# Fitting a minibinder to a STAS/SEC14 domain-containing protein

The target was a STAS/SEC14 domain-containing protein from Pseudomonadota, or possibly one domain of it. Its site was a helical surface rich in aromatic side chains, bordered by a loop and charged strand residues.

Target sequence: MITTDIMPERVEMRAYGTVTLSDCKAFEEASNYRVLFNRPIDLLLDLRSMTGYSLDVAIEEWRYARAHPSDFRRIAVLTDDQFVTWGAWFSQFVVDADIRIFETERAARRWLDDNSLLEESGSTLH

Starting binder, 77 residues: GISDADLLAIKAAIAEPDPEKGLAILDYVRKNSEDQSEEVLKLLEAARVMVENREFMENEPARFAEKLREYAKRLKQ

The two are predicted to dock like this:
Amino acid sequence: MITTDIMPERVEMRAYGTVTLSDCKAFEEASNYRVLFNRPIDLLLDLRSMTGYSLDVAIEEWRYARAHPSDFRRIAVLTDDQFVTWGAWFSQFVVDADIRIFETERAARRWLDDNSLLEESGSTLH
Amino acid sequence: GISDADLLAIKAAIAEPDPEKGLAILDYVRKNSEDQSEEVLKLLEAARVMVENREFMENEPARFAEKLREYAKRLKQ
Repeated sequence: MITTDIMPERVEMRAYGTVTLSDCKAFEEASNYRVLFNRPIDLLLDLRSMTGYSLDVAIEEWRYARAHPSDFRRIAVLTDDQFVTWGAWFSQFVVDADIRIFETERAARRWLDDNSLLEESGSTLH
Repeated sequence: GISDADLLAIKAAIAEPDPEKGLAILDYVRKNSEDQSEEVLKLLEAARVMVENREFMENEPARFAEKLREYAKRLKQ
């Protein structure tokens, strides 16, 4: 199961239990919608409560990443799991995004908001 | 592009607890892949770096992550 939040500056996805292909597709639809307005976008992936994923999710993640190599600027992955961490590192060979692993949401948000001044306060044309 | 079976094999090699078994999986994929493009060969090399450096990944993950990120940027150029 996942939850997805679409925000002006990023998409936030949180996984709970087993991630299914349907969950993966729901994330893709949210991301595809958000990038219609601008790209690249930032991504927060909270995988701390993920316990597993089906093999078809692994395939779909790969196909999506290859089809969208420039959609993402920064991807913050929340996890303390070594295998999740290693998988996220491998994704760096497919996408242009800067991918970093965090154990706390505070650290992840701090990194994602690092230059939010360019996206939020740098423009007076709101 | 890379077949589903080959992709899953590469991911399994990275996750394999025994690095020698992981390397054997990668060698099998390289020898038997129907797609021998530069892209697939670069992915196999990337996975091989991760499997060969299991101890570095486990002991100094932040330093390994930085080096791997730099390597990935070079391969994509």

All structures were computed, and effects on binding were estimated from those models rather than measured. Each mutant was made from the best design so far, called the parent sequence. Changes always refer to binder residues.

## The aromatic face

The first mutant combined A46G and Y71F, at two positions that rested against target F93. It was predicted to be the stronger binder and became the parent sequence. F71 kept the contact, G46 only grazed the ring, and binder R69 gained a hydrogen bond to target Q92. Removing a methyl and a hydroxyl may have let F93 settle better.

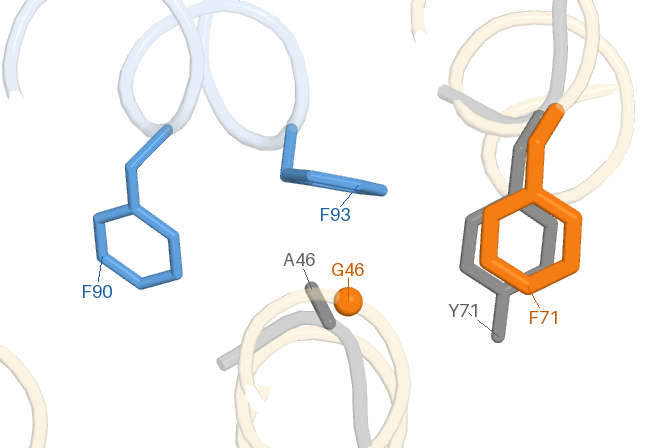
A46G and Y71F near target F90 and F93, with old side chains gray, new ones orange and target residues blue. These views use one predicted model apiece and draw its polar contacts as dashes; the discussion ignores those that don't recur across predictions.

Next came I14L, E58Q, P61R and A72E. The old residues touched target W86, W89, F90, Q92 and F93. Predicted affinity fell sharply, and the parent sequence stayed. No reliable pose emerged, so contacts could not explain the loss, though new charges beside aromatic rings were possible causes.

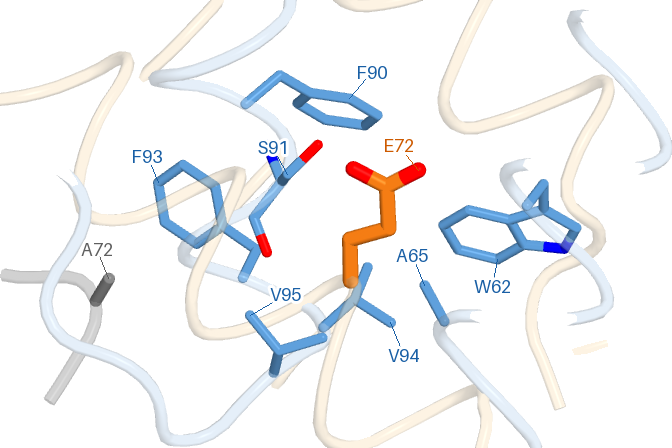
A72E overlaid on the parent's pose, near target F93, V94 and V95.

L7I, L43Y, F71N and L75F changed residues lying against target W62 (from position 7), W62, F90 and F93 (from 43), and F93 (from 71 and 75). The set seemed to hurt modelled binding badly and was dropped. I7 and F75 kept their partners, but Y43 traded target F93 for V94, and N71 lost steady contact. Poorer nonpolar cover for F93 was a plausible reason.

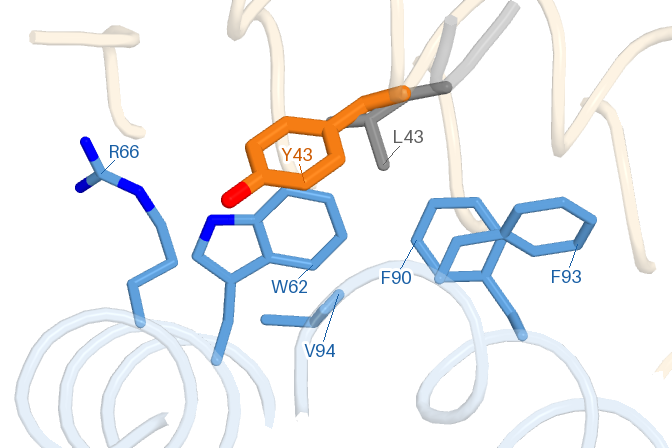
L43Y among target W62, F90, F93 and V94.

L43W and M57D replaced that same leucine and a methionine lying across target W86 and W89. Put simply, this binder was expected to stick far less tightly, and it was set aside. Its pose was uncertain. Tryptophan may have been too bulky, and aspartate is costly to strip of water against nonpolar rings.

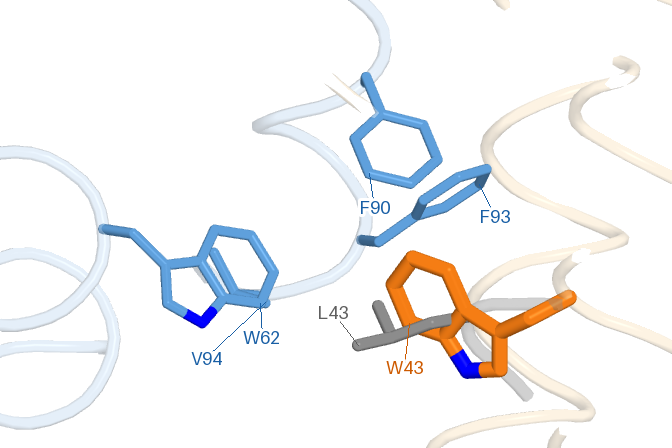
L43W beside target W62, F90, F93 and V94.

P61V, F64Y, R69W and A72S followed. Binder P61 and F64 touched target W89, R69 bonded to target Q92 and D98, and A72 met target Q92 and F93. With these changes, computed binding weakened greatly, and none was kept. Without a dependable pose, the cause remained open.

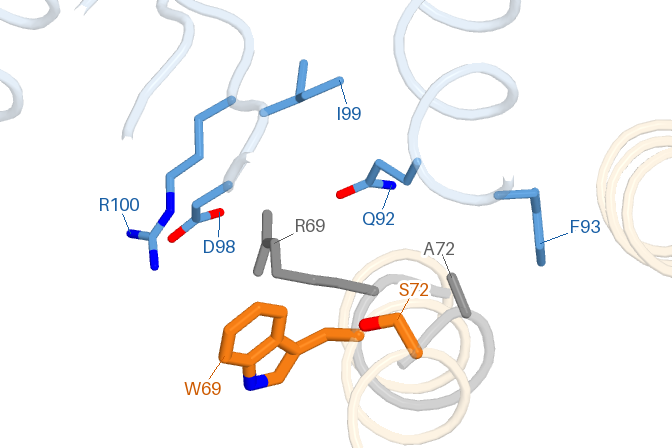
R69W and A72S overlaid on the parent's pose, near target Q92, F93, D98 and R100.

## Behind the interface and along its rim

Y28S and V49F altered binder helices 2 and 3 at positions without steady target contact. This mutant showed enhanced predicted binding, and both changes were carried forward. Neither new residue engaged the target, while binder R69 lost its hydrogen bond to target Q92 and leaned on R100. These contacts did not explain the gain.

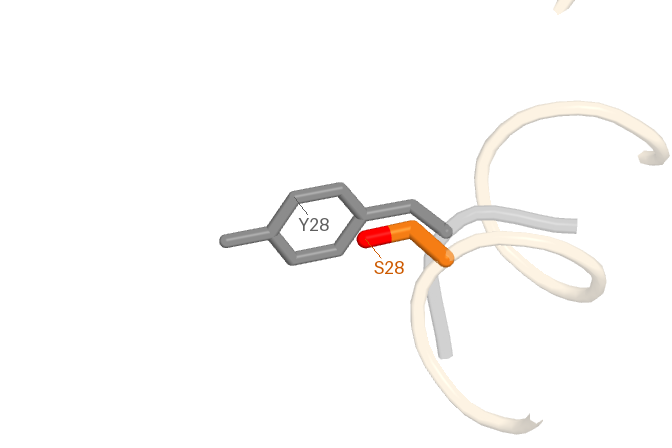
Y28S, with no target residue near enough to be drawn.

In L7F with R69K, the old leucine touched target W62, while the arginine touched target Q92 and R100 and paired with D98. The mutant was modelled as neither stronger nor weaker, so the parent sequence stayed. F7 also reached target I59, and K69 kept the salt bridge while bonding to the backbone of target I99. Conserving nonpolar character and positive charge apparently sufficed.

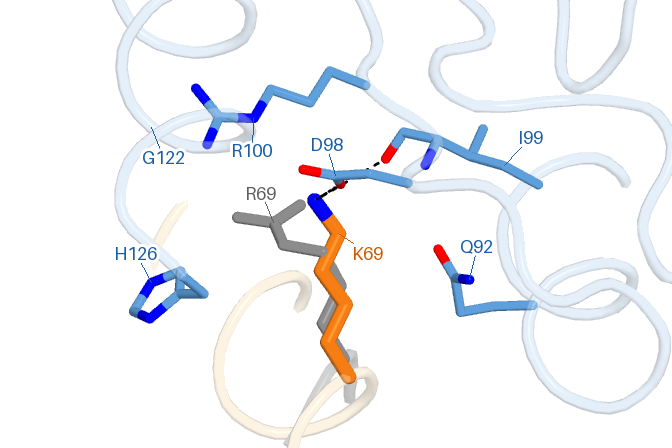
R69K near target Q92, D98, I99 and R100.

I2P, K11F, F56M and A72R came together. Binder I2 touched target W62, K11 grazed target F90, F56 had no steady partner, and A72 met target Q92 and F93. Predicted affinity improved, making this the parent sequence. P2 added a backbone hydrogen bond to target R63, F11 settled against target F90, and M56 remained uninvolved. R72 bonded to the target backbone at Q92, V95, D96 and A97 and formed a salt bridge with D98. Both aromatic packing and arginine's spread of hydrogen-bond donors could have contributed.

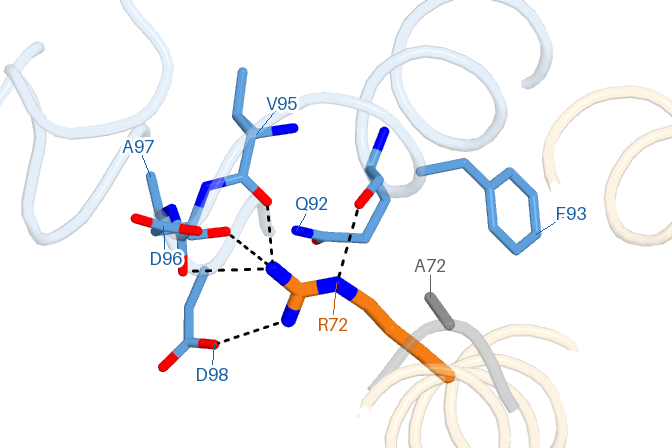
A72R beside target Q92, F93 and V95 through D98.

## The helical surface and the neighboring loop

L8K, I14G, A47K and L68F were then combined. Binder L8 touched target L55 and I59, I14 met target W86 and F90, A47 skimmed target F90, and L68 lay on target W89 and F93. The combination appeared very damaging to predicted binding and was discarded. K8 gained a salt bridge to target D56, K47 pressed on target F90, and F68 added target Q92, but G14 hardly reached the target. Lost isoleucine packing and charge on nonpolar surfaces probably outweighed the additions.

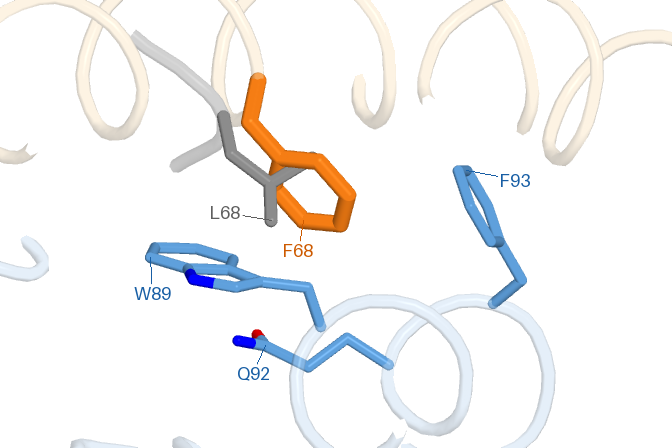
L68F with target W89, Q92 and F93.

E39D shortened an acid paired with target R66, and L75F enlarged a residue touching target F93. In short, this binder was expected to stick about as before, and it was not adopted. Both interactions survived, suggesting some latitude in size at these positions.

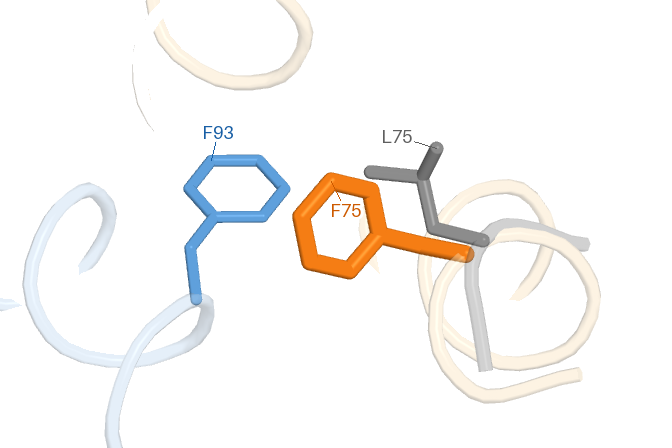
L75F beside target F93.

E39D reappeared with A47I, M57E and R72L. The old residues faced, in order, target R66, F90, the W86 and W89 pair, and the stretch around the loop. With these changes, modelled binding weakened drastically, and the parent sequence stayed. No trustworthy pose was found. An acid at position 57 was again a suspect, although it was never tested alone.

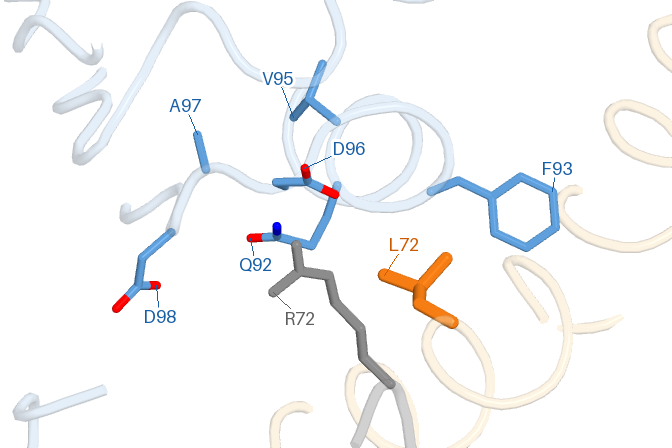
R72L near target Q92, F93 and V95 through D98.

P61Y and L68G replaced two residues touching target W89, with the leucine also covering F93. This mutant's predicted binding was greatly diminished, and it was dropped. Y61 reached target T85 as well as W89, but G68 made no steady contact, and binder R72 lost its salt bridge. Removing the leucine side chain likely left a gap over the rings and may have loosened the helix.

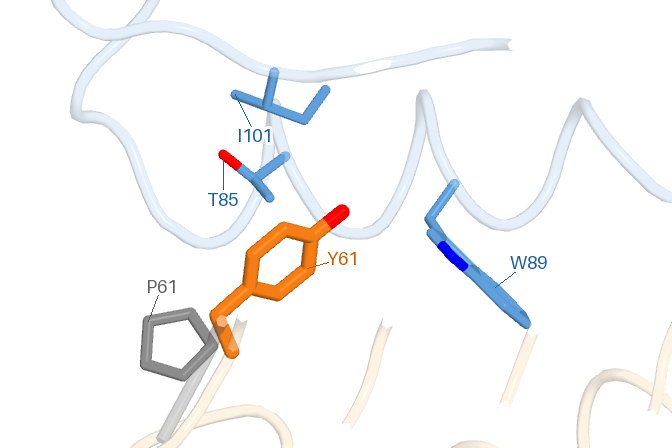
P61Y near target T85, W89 and I101.

## The charged flanks and the rings between them

P2I, S3T and D4N changed residues facing target I59, W62 and R63, while R72L replaced the arginine bonded to the target loop. The mutant came out neither stronger nor weaker in predicted binding and was not kept. I2 retained the backbone bond to target R63, T3 still grazed that residue, and N4 hydrogen-bonded to it in place of the salt bridge. L72 lay against target Q92 and F93. The arginine's polar network thus seemed replaceable here, perhaps by nonpolar packing.

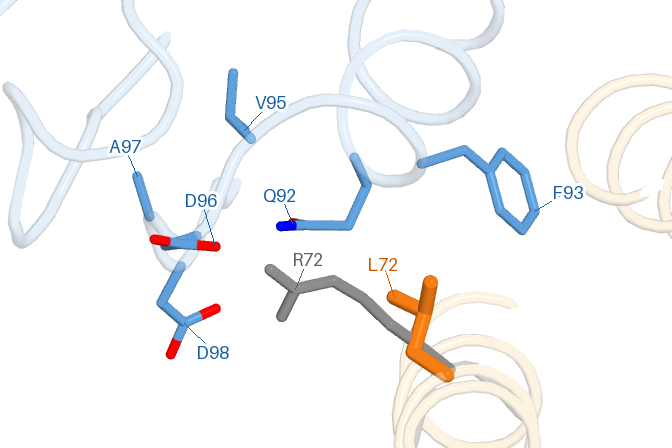
R72L with target Q92, F93 and V95 through D98.

In L7D, I14Y, E39Q and A65I, the old residues touched target I59 and W62 (from position 7), W86 and F90 (from 14), R66 (from 39) and W89 (from 65). Computed affinity dropped steeply, leaving the parent sequence in place. D7 bonded to target W62 and R66, Y14 bonded to the backbone of target W86, and I65 kept its partner. However, Q39 scarcely reached target R66, and binder P2 and D4 lost their bonds to target R63. An acid in a nonpolar position may have displaced this end of the binder.

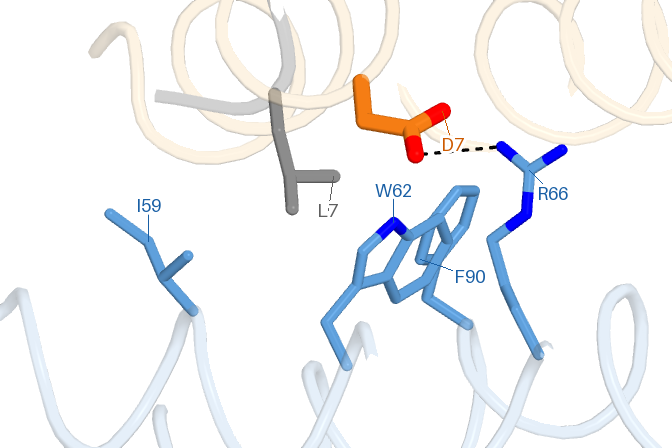
L7D among target I59, W62, R66 and F90.

G46V and L68F enlarged a glycine that skimmed target F93 and a leucine that covered target W89 and F93. The pair seemed to hurt predicted binding and was rejected. V46 contacted target F90 and F93, and F68 kept both partners, but binder R72 lost its bonds to target D96, A97 and D98. Extra bulk around F93 may have shifted the fit.

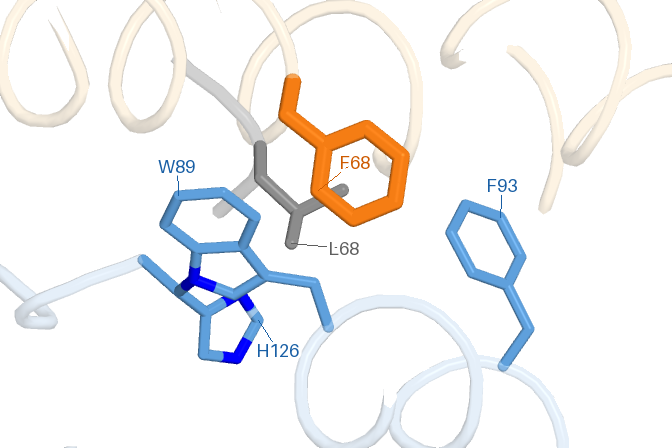
L68F near target W89, F93 and H126.

F11K and R72A restored two starting residues, removing a ring that touched target F90 and the arginine at the target loop. Put simply, this binder was predicted to stick less tightly, and the parent sequence stayed. K11 found no steady partner, while A72 touched target Q92 and F93 without polar bonds. Since leucine had been tolerated at 72, the loss probably reflected the missing ring, alanine's small size, or both.

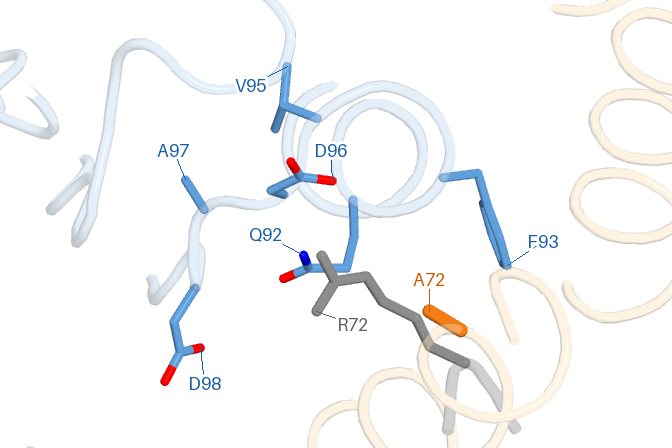
R72A beside target Q92, F93 and V95 through D98.

D4Y and M50I replaced an aspartate that touched target I59 and paired with R63, and a methionine spanning target W86, W89, F90 and F93. With this pair, computed binding weakened severely, and neither change was kept. Y4 hydrogen-bonded to target D56 instead of pairing with R63, and I50 lost both tryptophans. Because a mutant carrying D4N had been tolerated, losing that salt bridge seemed an insufficient explanation. Isoleucine's shorter reach or tyrosine's bulk was more likely.

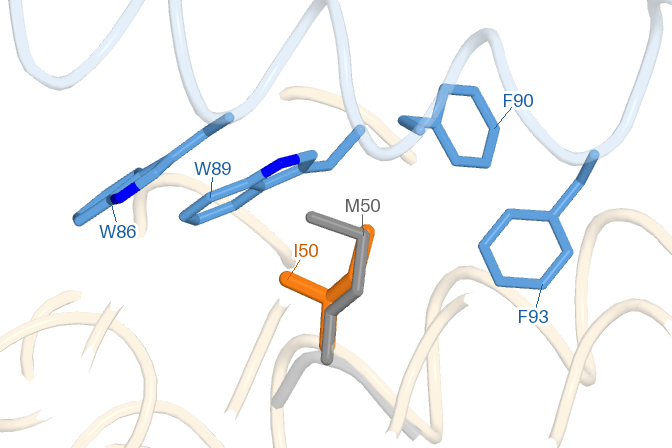
M50I with target W86, W89, F90 and F93.

## The whole interface

The best design carried I2P, K11F, Y28S, A46G, V49F, F56M, Y71F and A72R. Its predicted binding was far better than the starting binder's, and its interface was modelled with confidence.

Final sequence: GPSDADLLAIFAAIAEPDPEKGLAILDSVRKNSEDQSEEVLKLLEGARFMVENREMMENEPARFAEKLREFRKRLKQ

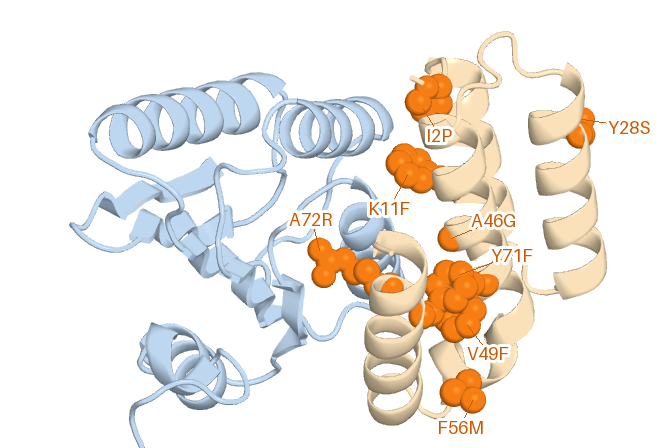
The final complex, with the target pale blue, the binder pale orange and side chains that differ from the start as orange spheres.

The predictions favored close nonpolar cover for the target's rings, although every change was tested in company. Binder M50 spanned the central cluster, F11 and I14 covered target F90, M57 bridged target W86 and W89, and L68, F71 and L75 surrounded target F93, with a small residue at 46. Binder L7 and L43 supplied nonpolar partners for target W62.

At the edges, the models favored an acid at binder position 39 for target R66, aspartate or asparagine at 4 for target R63, and arginine at 72 for the target loop, with leucine also tolerated. They disfavored mutants that put charge at binder positions 7, 8, 47 or 57, glycine at 14 or 68, asparagine at 71, or aromatic bulk at 43 or 68, even when new polar bonds formed.